Side-chain swaps in a nanobody designed against bacterial thioredoxin

The target is bacterial thioredoxin, with the sequence: MSAEESAVKAVDGGSFAAAVIERSAQLPVLVDFWAEWCGPCKAVAPVLEELAARHAGKLEVVKLDVDASRDCAVEHAITGIPTVILFKDGQPVARETGALPLEQYAALVQPHLS

The starting nanobody, numbered sequentially along its chain as the target is: EVQLAESGGGLVEPGGSLRLSCAASGRTSNLYYMGWGRQAPGKQRELVATILNDGTTYYVDSVKGRFTISRDNAKNTVYLQMNSLKPEDTAVYYCNAGTLEEGGYIQFSWGQGTQVTVSS

Folding the sequences together gives this model.
Amino acid sequence: MSAEESAVKAVDGGSFAAAVIERSAQLPVLVDFWAEWCGPCKAVAPVLEELAARHAGKLEVVKLDVDASRDCAVEHAITGIPTVILFKDGQPVARETGALPLEQYAALVQPHLS
Amino acid sequence: EVQLAESGGGLVEPGGSLRLSCAASGRTSNLYYMGWGRQAPGKQRELVATILNDGTTYYVDSVKGRFTISRDNAKNTVYLQMNSLKPEDTAVYYCNAGTLEEGGYIQFSWGQGTQVTVSS
């Protein structure tokens, strides 16, 4: 599969309940809503890989393609991308839209890590 | 901030053609893409075709070879040429645009929609 194992795994609308909602009872899950055509989304992708690596074991970072899972993006009120939403105990606890520097993503998630 | 006005919908027989237009107005200097989505009765809205500023196009598989998206950058207008129309193409067609905003994100905008009906 991957010779370079990405820390940020893909999820879709079909796997969202298990991979995000149920999983977030064990450790927080940050979901990156993105699209292939989205330049700012691609620019932030390596930042989110670094975030995931820095918080291994404390945070899980996943990504969801809004074009492949439009219903899921609509359910979470995604009106612009990139958008991240942090889930903990099955609930969204933080969200942010825009391509942010690493330390701002770190600040976003830090209050919710245990 | 950006306003979208669709036109060109109507009733057409199977195998026929229609051309949709959508003009963008308001704050258009930061347009990143324009495109079309559609919503058939009882279904969720789906993306149909997208064109980026550099001319790159994307299509959903069900319309490839039948629909062509094009853009007049001087008019901020996008067109959807729909050929070989089928009853399953019946839907409200919505113009769609994305604007690149400060903070590094693409903001989605949708028009009010135009009805396309394909039936004998």

All structures here are computed, and each outcome is a prediction drawn from the modelled interface rather than a measurement.

The first design carries G104R in the binder's CDR3 loop, and predicted binding comes out far weaker than for the starting sequence. G104 forms a backbone-to-backbone hydrogen bond with target A99, whereas the arginine variant cannot be placed reliably on the target. Glycine allows close approach and unusual backbone angles, so a long, charged side chain may simply not fit here. The starting sequence remains the incumbent, the best design so far and the base for the next swap.

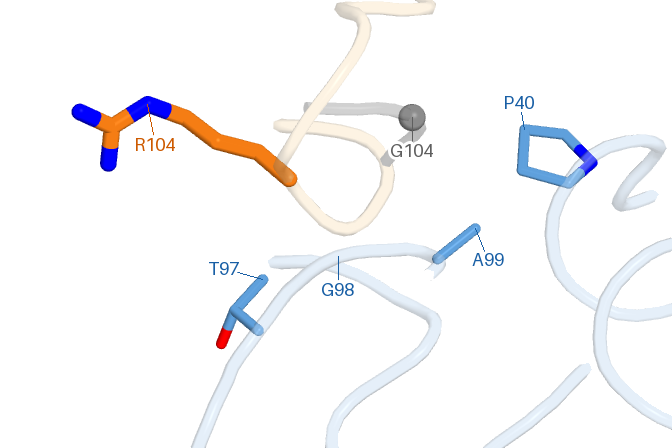
G104R laid onto the earlier design's pose near target P40, T97, G98 and A99, with the old side chain in gray, the new one in orange and target residues in blue. Each close-up shows one of several predicted models, with close polar atoms joined by dashes; only those that persist from model to model count as bonds in the text.

The next design combines Y33F in CDR1 with L52R in CDR2; predicted target binding is greatly diminished. In the incumbent, Y33 rests against target W37 and L52 only grazes it. The variant has no dependable bound arrangement. Losing the tyrosine hydroxyl or placing a charge beside the tryptophan could be responsible, but the effects cannot be separated. Neither swap is kept.

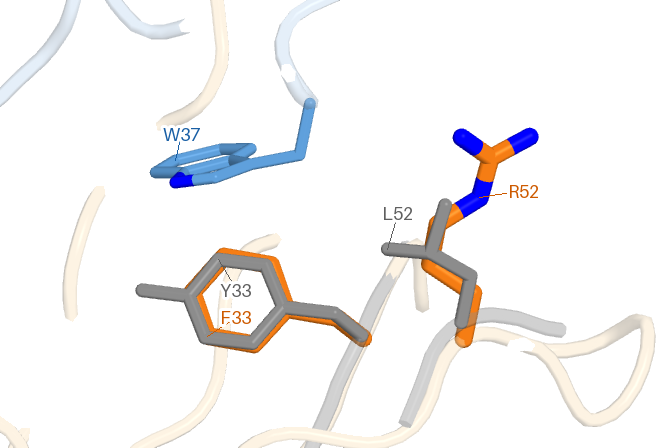
Y33F and L52R beside target W37.

The complex formed by the target and the binder bearing G103D, in CDR3, is likely much tighter than with the incumbent. Aspartate keeps the backbone hydrogen bond that glycine makes with target A99 and adds contact with target L100. Elsewhere, binder Y32 gains contact with target W37, and binder Y105 leaves target G98 to lie against G80 and hydrogen-bond to its backbone. The bond from binder G104 to A99 is lost. A side chain at 103 plausibly restricts the flexible glycine pair and settles the loop in a better position. This design becomes the incumbent.

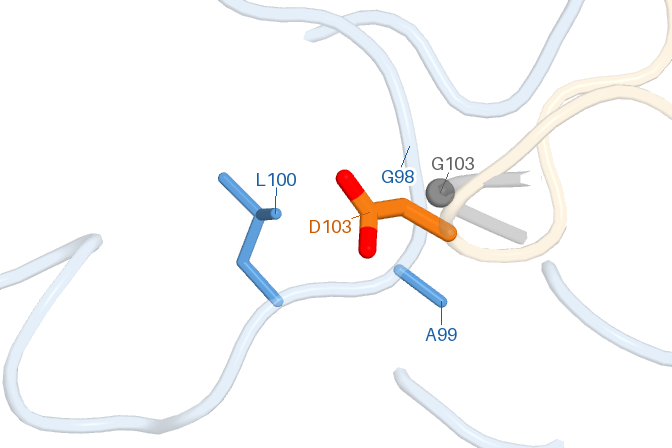
G103D with target G98, A99 and L100.

The model suggests that Y105M, also in CDR3, leaves affinity for the target far lower than before. Besides its hydrogen bond to the G80 backbone, Y105 lies against target G80, I81 and T97. Methionine is nonpolar but flexible, and may fill this site less well than a rigid ring. The variant's position on the target is too uncertain to test that idea, and tyrosine stays.

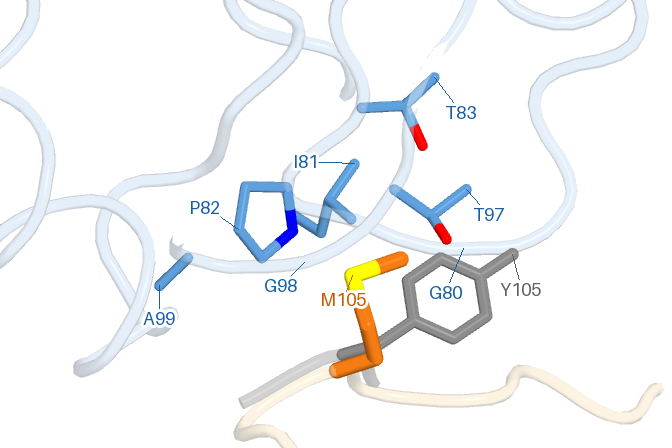
Y105M laid onto the earlier design's pose, with target G80, I81, P82, T83, T97, G98 and A99.

The predicted grip of the Y105H variant on the target loosens sharply. Histidine retains an aromatic ring, but it is smaller and more polar than tyrosine and may be a poor partner for target G80, I81 and T97. No trustworthy complex emerges, and the G103D design remains the incumbent.

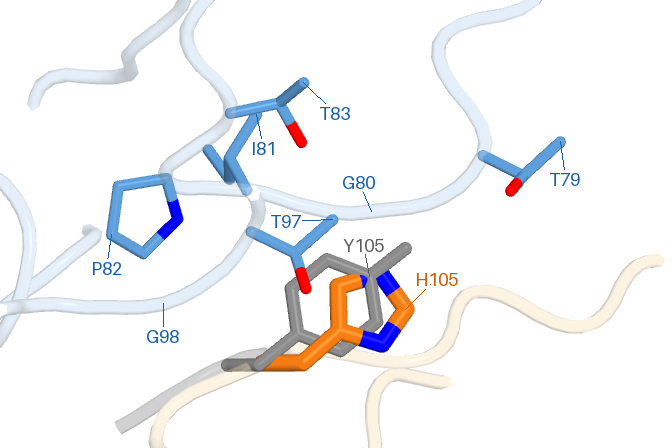
Y105H laid onto the earlier design's pose, with target T79 to T83, T97 and G98.

With Y58I in CDR2, predicted binding comes out far weaker than for the incumbent. Isoleucine still touches target W37, as tyrosine does, but the CDR3 contacts suffer: binder D103 loses target L100, and binder Y105 loses both its contact and its hydrogen bond with target G80. A branched side chain in place of a flat ring may seat the binder differently against W37, with effects across the interface. The swap is dropped.

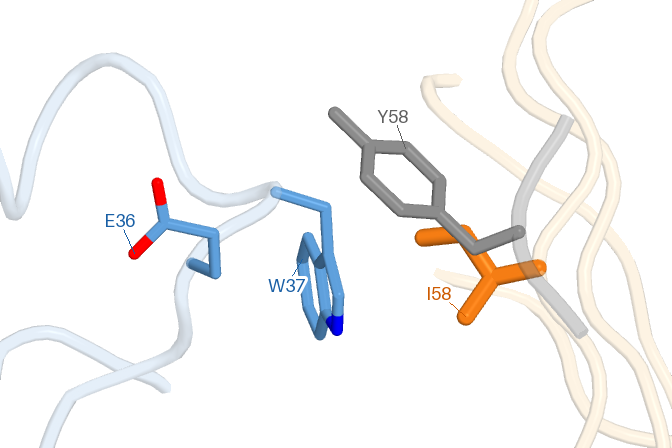
Y58I next to target E36 and W37.

A further design pairs Y105F with I106L in CDR3; modelled target binding is severely diminished. Phenylalanine removes the hydroxyl from Y105. Leucine moves the branch point of I106, which sits against target W37 and P40 and shares a backbone hydrogen bond with target I81. Both swaps are chemically mild, yet the variant cannot be docked with confidence, and it is unclear which is responsible. The incumbent is unchanged.

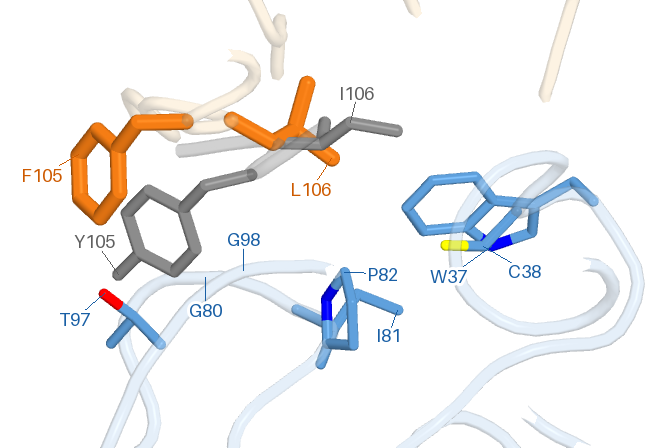
Y105F and I106L laid onto the earlier design's pose, with target W37, C38, G80, I81, P82, T97 and G98.

The complex with the binder bearing both Y33N and D103N is likely tighter than with the incumbent. N33 still touches target W37, and N103 keeps the backbone bond to target A99 and the contact with L100. The gains lie elsewhere: binder T50 and L52 now meet W37, and binder Y32 reaches target P40. The smaller residue at 33 may let its neighbors close around the tryptophan, while a neutral amide at 103 may suit nonpolar L100 better than a carboxylate. Neither swap can be credited alone, and both pass into the new incumbent.

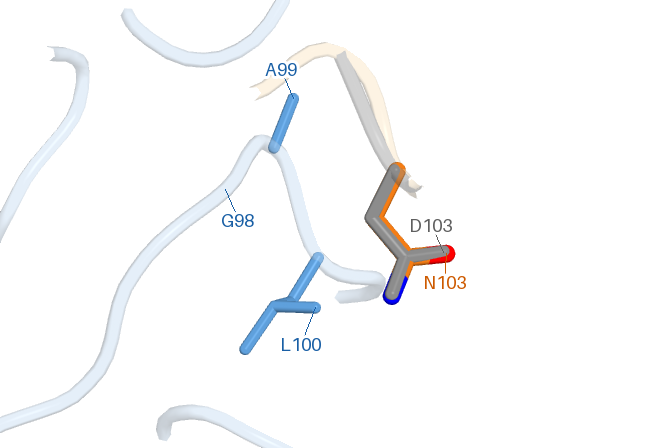
D103N with target G98, A99 and L100.

The model suggests that Y32R in CDR1, together with Y105H, leaves affinity far lower than before. Y32 lies against target W37 and P40 and hydrogen-bonds to the G39 backbone, while Y105 contacts target G80, I81 and T97. The variant yields no credible binding mode. Because Y105H alone is already strongly unfavorable in the earlier incumbent, this result says little about arginine at 32. Both swaps are discarded.

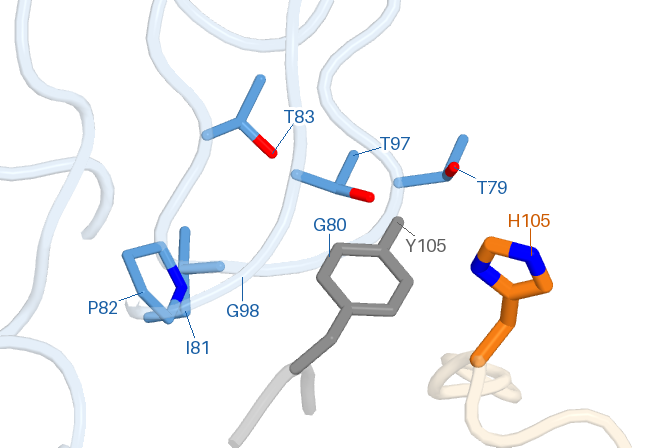
Y105H laid onto the earlier design's pose, with target T79 to T83, T97 and G98.

The computed grip of the Y105R variant loosens greatly. Arginine can donate hydrogen bonds, but it brings a positive charge and a long, mobile chain to the uncharged patch formed by target G80, I81 and T97. That mismatch is a possible cause, although the complex is too poorly defined to show it. The incumbent keeps Y105.

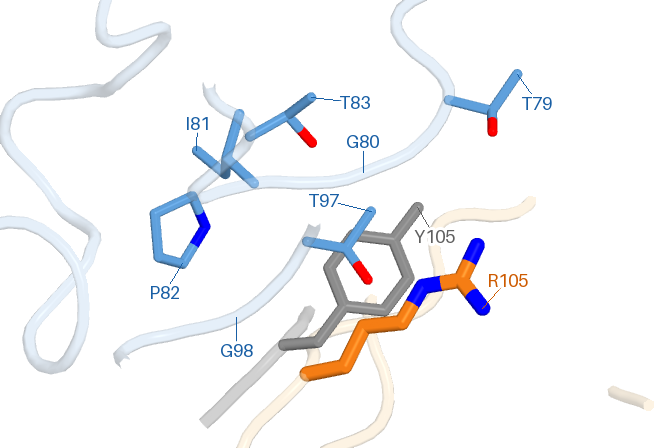
Y105R laid onto the earlier design's pose, with target T79 to T83, T97 and G98.

With N103G, which restores the starting residue, predicted binding comes out weaker than for the incumbent. The backbone bond to target A99 survives and binder G104 regains its own bond to A99, but the contact with target L100 disappears. Binder Y105 loses its hold on target G80, and binder Y32 loses target P40. This largely reverses the changes seen with G103D, supporting the inference that a side chain at 103 helps position the loop. Asparagine is retained.

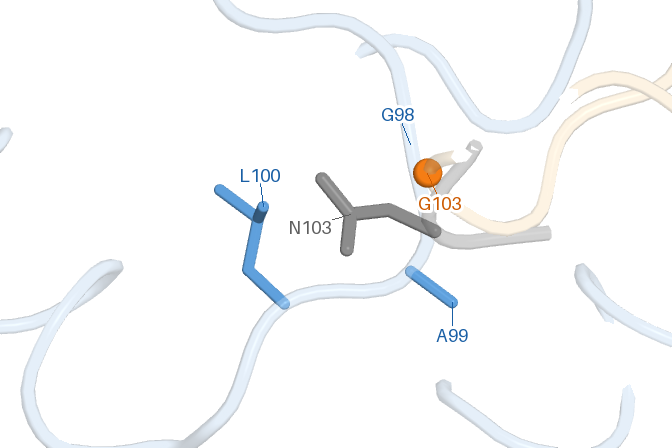
N103G with target G98, A99 and L100.

The next design carries Y105L; predicted target binding is preserved. Leucine covers target G80, I81 and T97 as tyrosine does, without the hydrogen bond to G80. Binder I106 gains contact with target C38 and binder Q107 forms a hydrogen bond with target T79, while binder N103 loses target L100. These changes may offset one another, and neither the ring nor the hydroxyl appears indispensable in this background. The contacts do not explain why leucine is tolerated when methionine, tried in the earlier incumbent, is not. With no clear gain, the incumbent stands.

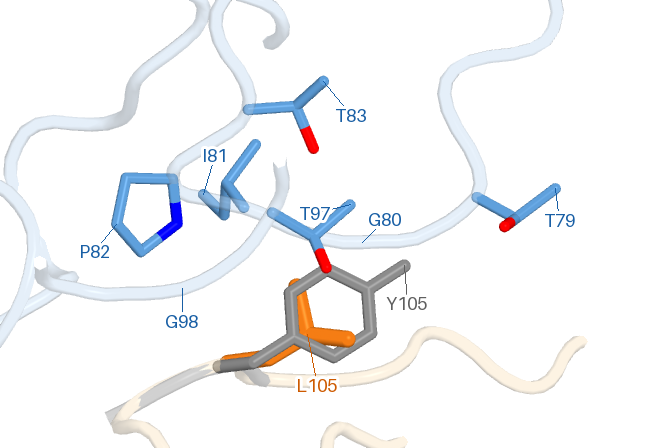
Y105L with target T79 to T83, T97 and G98.

The complex with the binder bearing N103G and Q107K, both in CDR3, is likely looser than with the incumbent. Lysine, like glutamine, only brushes target T79 and G80. The other changes repeat those of N103G alone: binder G104 regains its bond to target A99, while the contacts of position 103 with L100, of Y105 with G80 and of Y32 with P40 are lost. The glycine therefore probably accounts for the decline, and neither swap is adopted.

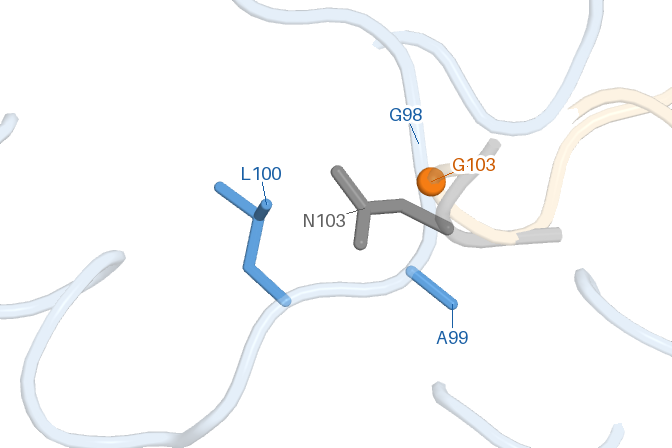
N103G with target G98, A99 and L100.

The model suggests that Y32I combined with F108E in CDR3 leaves affinity much lower than before. F108 nestles among target W37, T79, G80 and I81, and its backbone hydrogen-bonds with that of T79. Glutamate would put a charge in this largely nonpolar site, and isoleucine at 32 lacks the hydroxyl available for bonding to target G39. Either could be costly, but no reliable complex is obtained and the effects are not separable. The incumbent is retained.

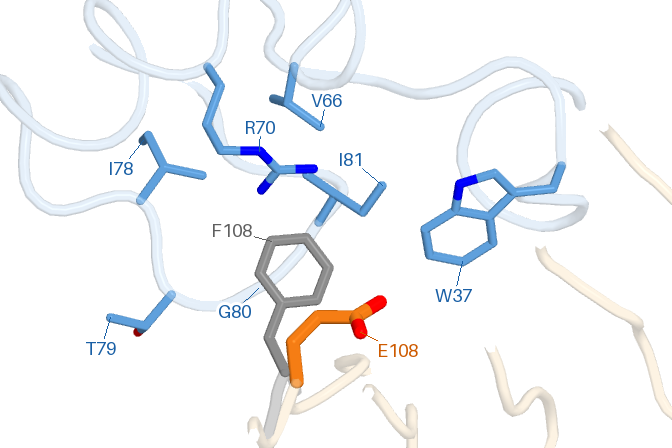
F108E laid onto the earlier design's pose, with target W37, V66, R70 and I78 to I81.

The predicted grip of the variant with G104W and F108L loosens drastically. G104 makes only slight contact with target P40, I81 and P82, and tryptophan may crowd the loop there, as arginine may in the first design. Leucine at 108 stays nonpolar but offers target W37 less surface than phenylalanine. The bound orientation is unresolved, so neither swap can be singled out, and neither is kept.

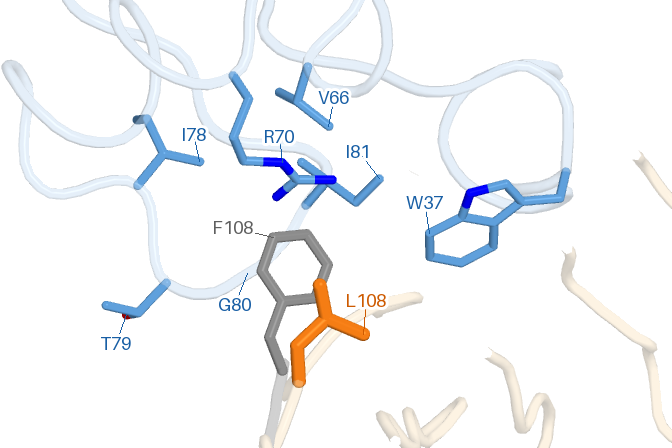
F108L laid onto the earlier design's pose, with target W37, V66, R70 and I78 to I81.

With Y58F, predicted binding comes out about equal to that of the incumbent. Phenylalanine lies against target E36 and W37 just as tyrosine does. Taken with the large loss for Y58I in the earlier incumbent, this suggests that the flat ring matters at 58 and the hydroxyl contributes little. The incumbent is not replaced.

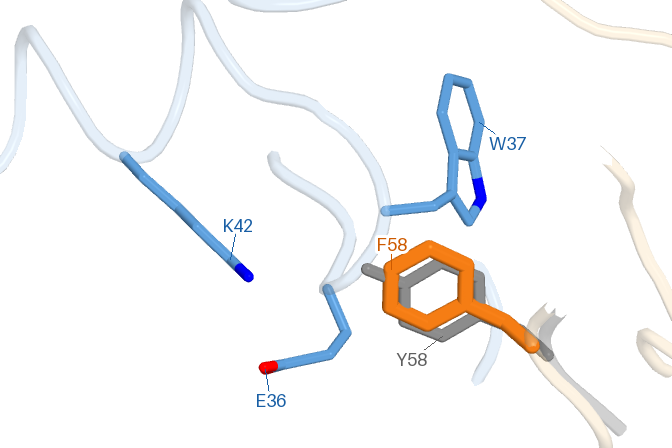
Y58F with target E36, W37 and K42.

The best design overall carries Y33N and G103N, the latter reached by way of aspartate. Its complex is modelled with confidence, and it is predicted to bind far more strongly than the starting nanobody.

Its sequence is: EVQLAESGGGLVEPGGSLRLSCAASGRTSNLYNMGWGRQAPGKQRELVATILNDGTTYYVDSVKGRFTISRDNAKNTVYLQMNSLKPEDTAVYYCNAGTLEENGYIQFSWGQGTQVTVSS

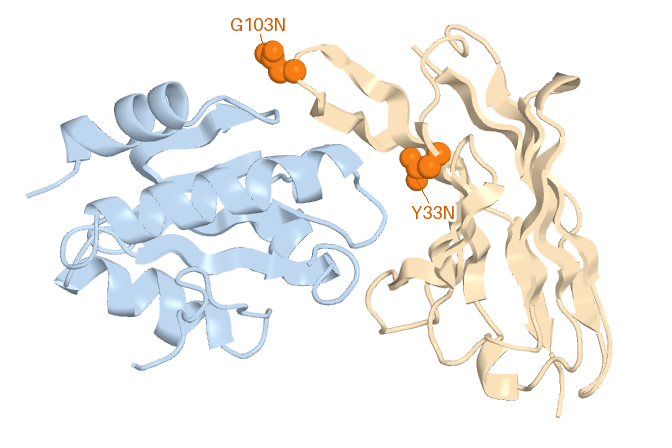
The whole final complex, with the target in pale blue, the binder in pale orange and the side chains that differ from the start as orange spheres.

The predictions favor a binder that surrounds target W37 and pairs its CDR3 backbone with the neighboring target loops. Binder Y32, N33, T50, L52, Y58, I106 and F108 all contact W37, while N103, I106 and F108 make backbone hydrogen bonds to target A99, I81 and T79, respectively. Framework residues Q44, L47 and W110 extend the interface over target D67, R70 and D71.

The favored side chains are a small polar one at 103 (asparagine or aspartate), an aromatic ring at 58, and tyrosine or leucine at 105 against target G80, I81 and T97. Asparagine at 33 is favored in combination with N103. Y32, I106 and F108 are best left in place, although the evidence for each comes only from their contacts and from paired swaps. The predictions argue against glycine at 103, large residues in place of G104, isoleucine at 58, and methionine, histidine or arginine at 105.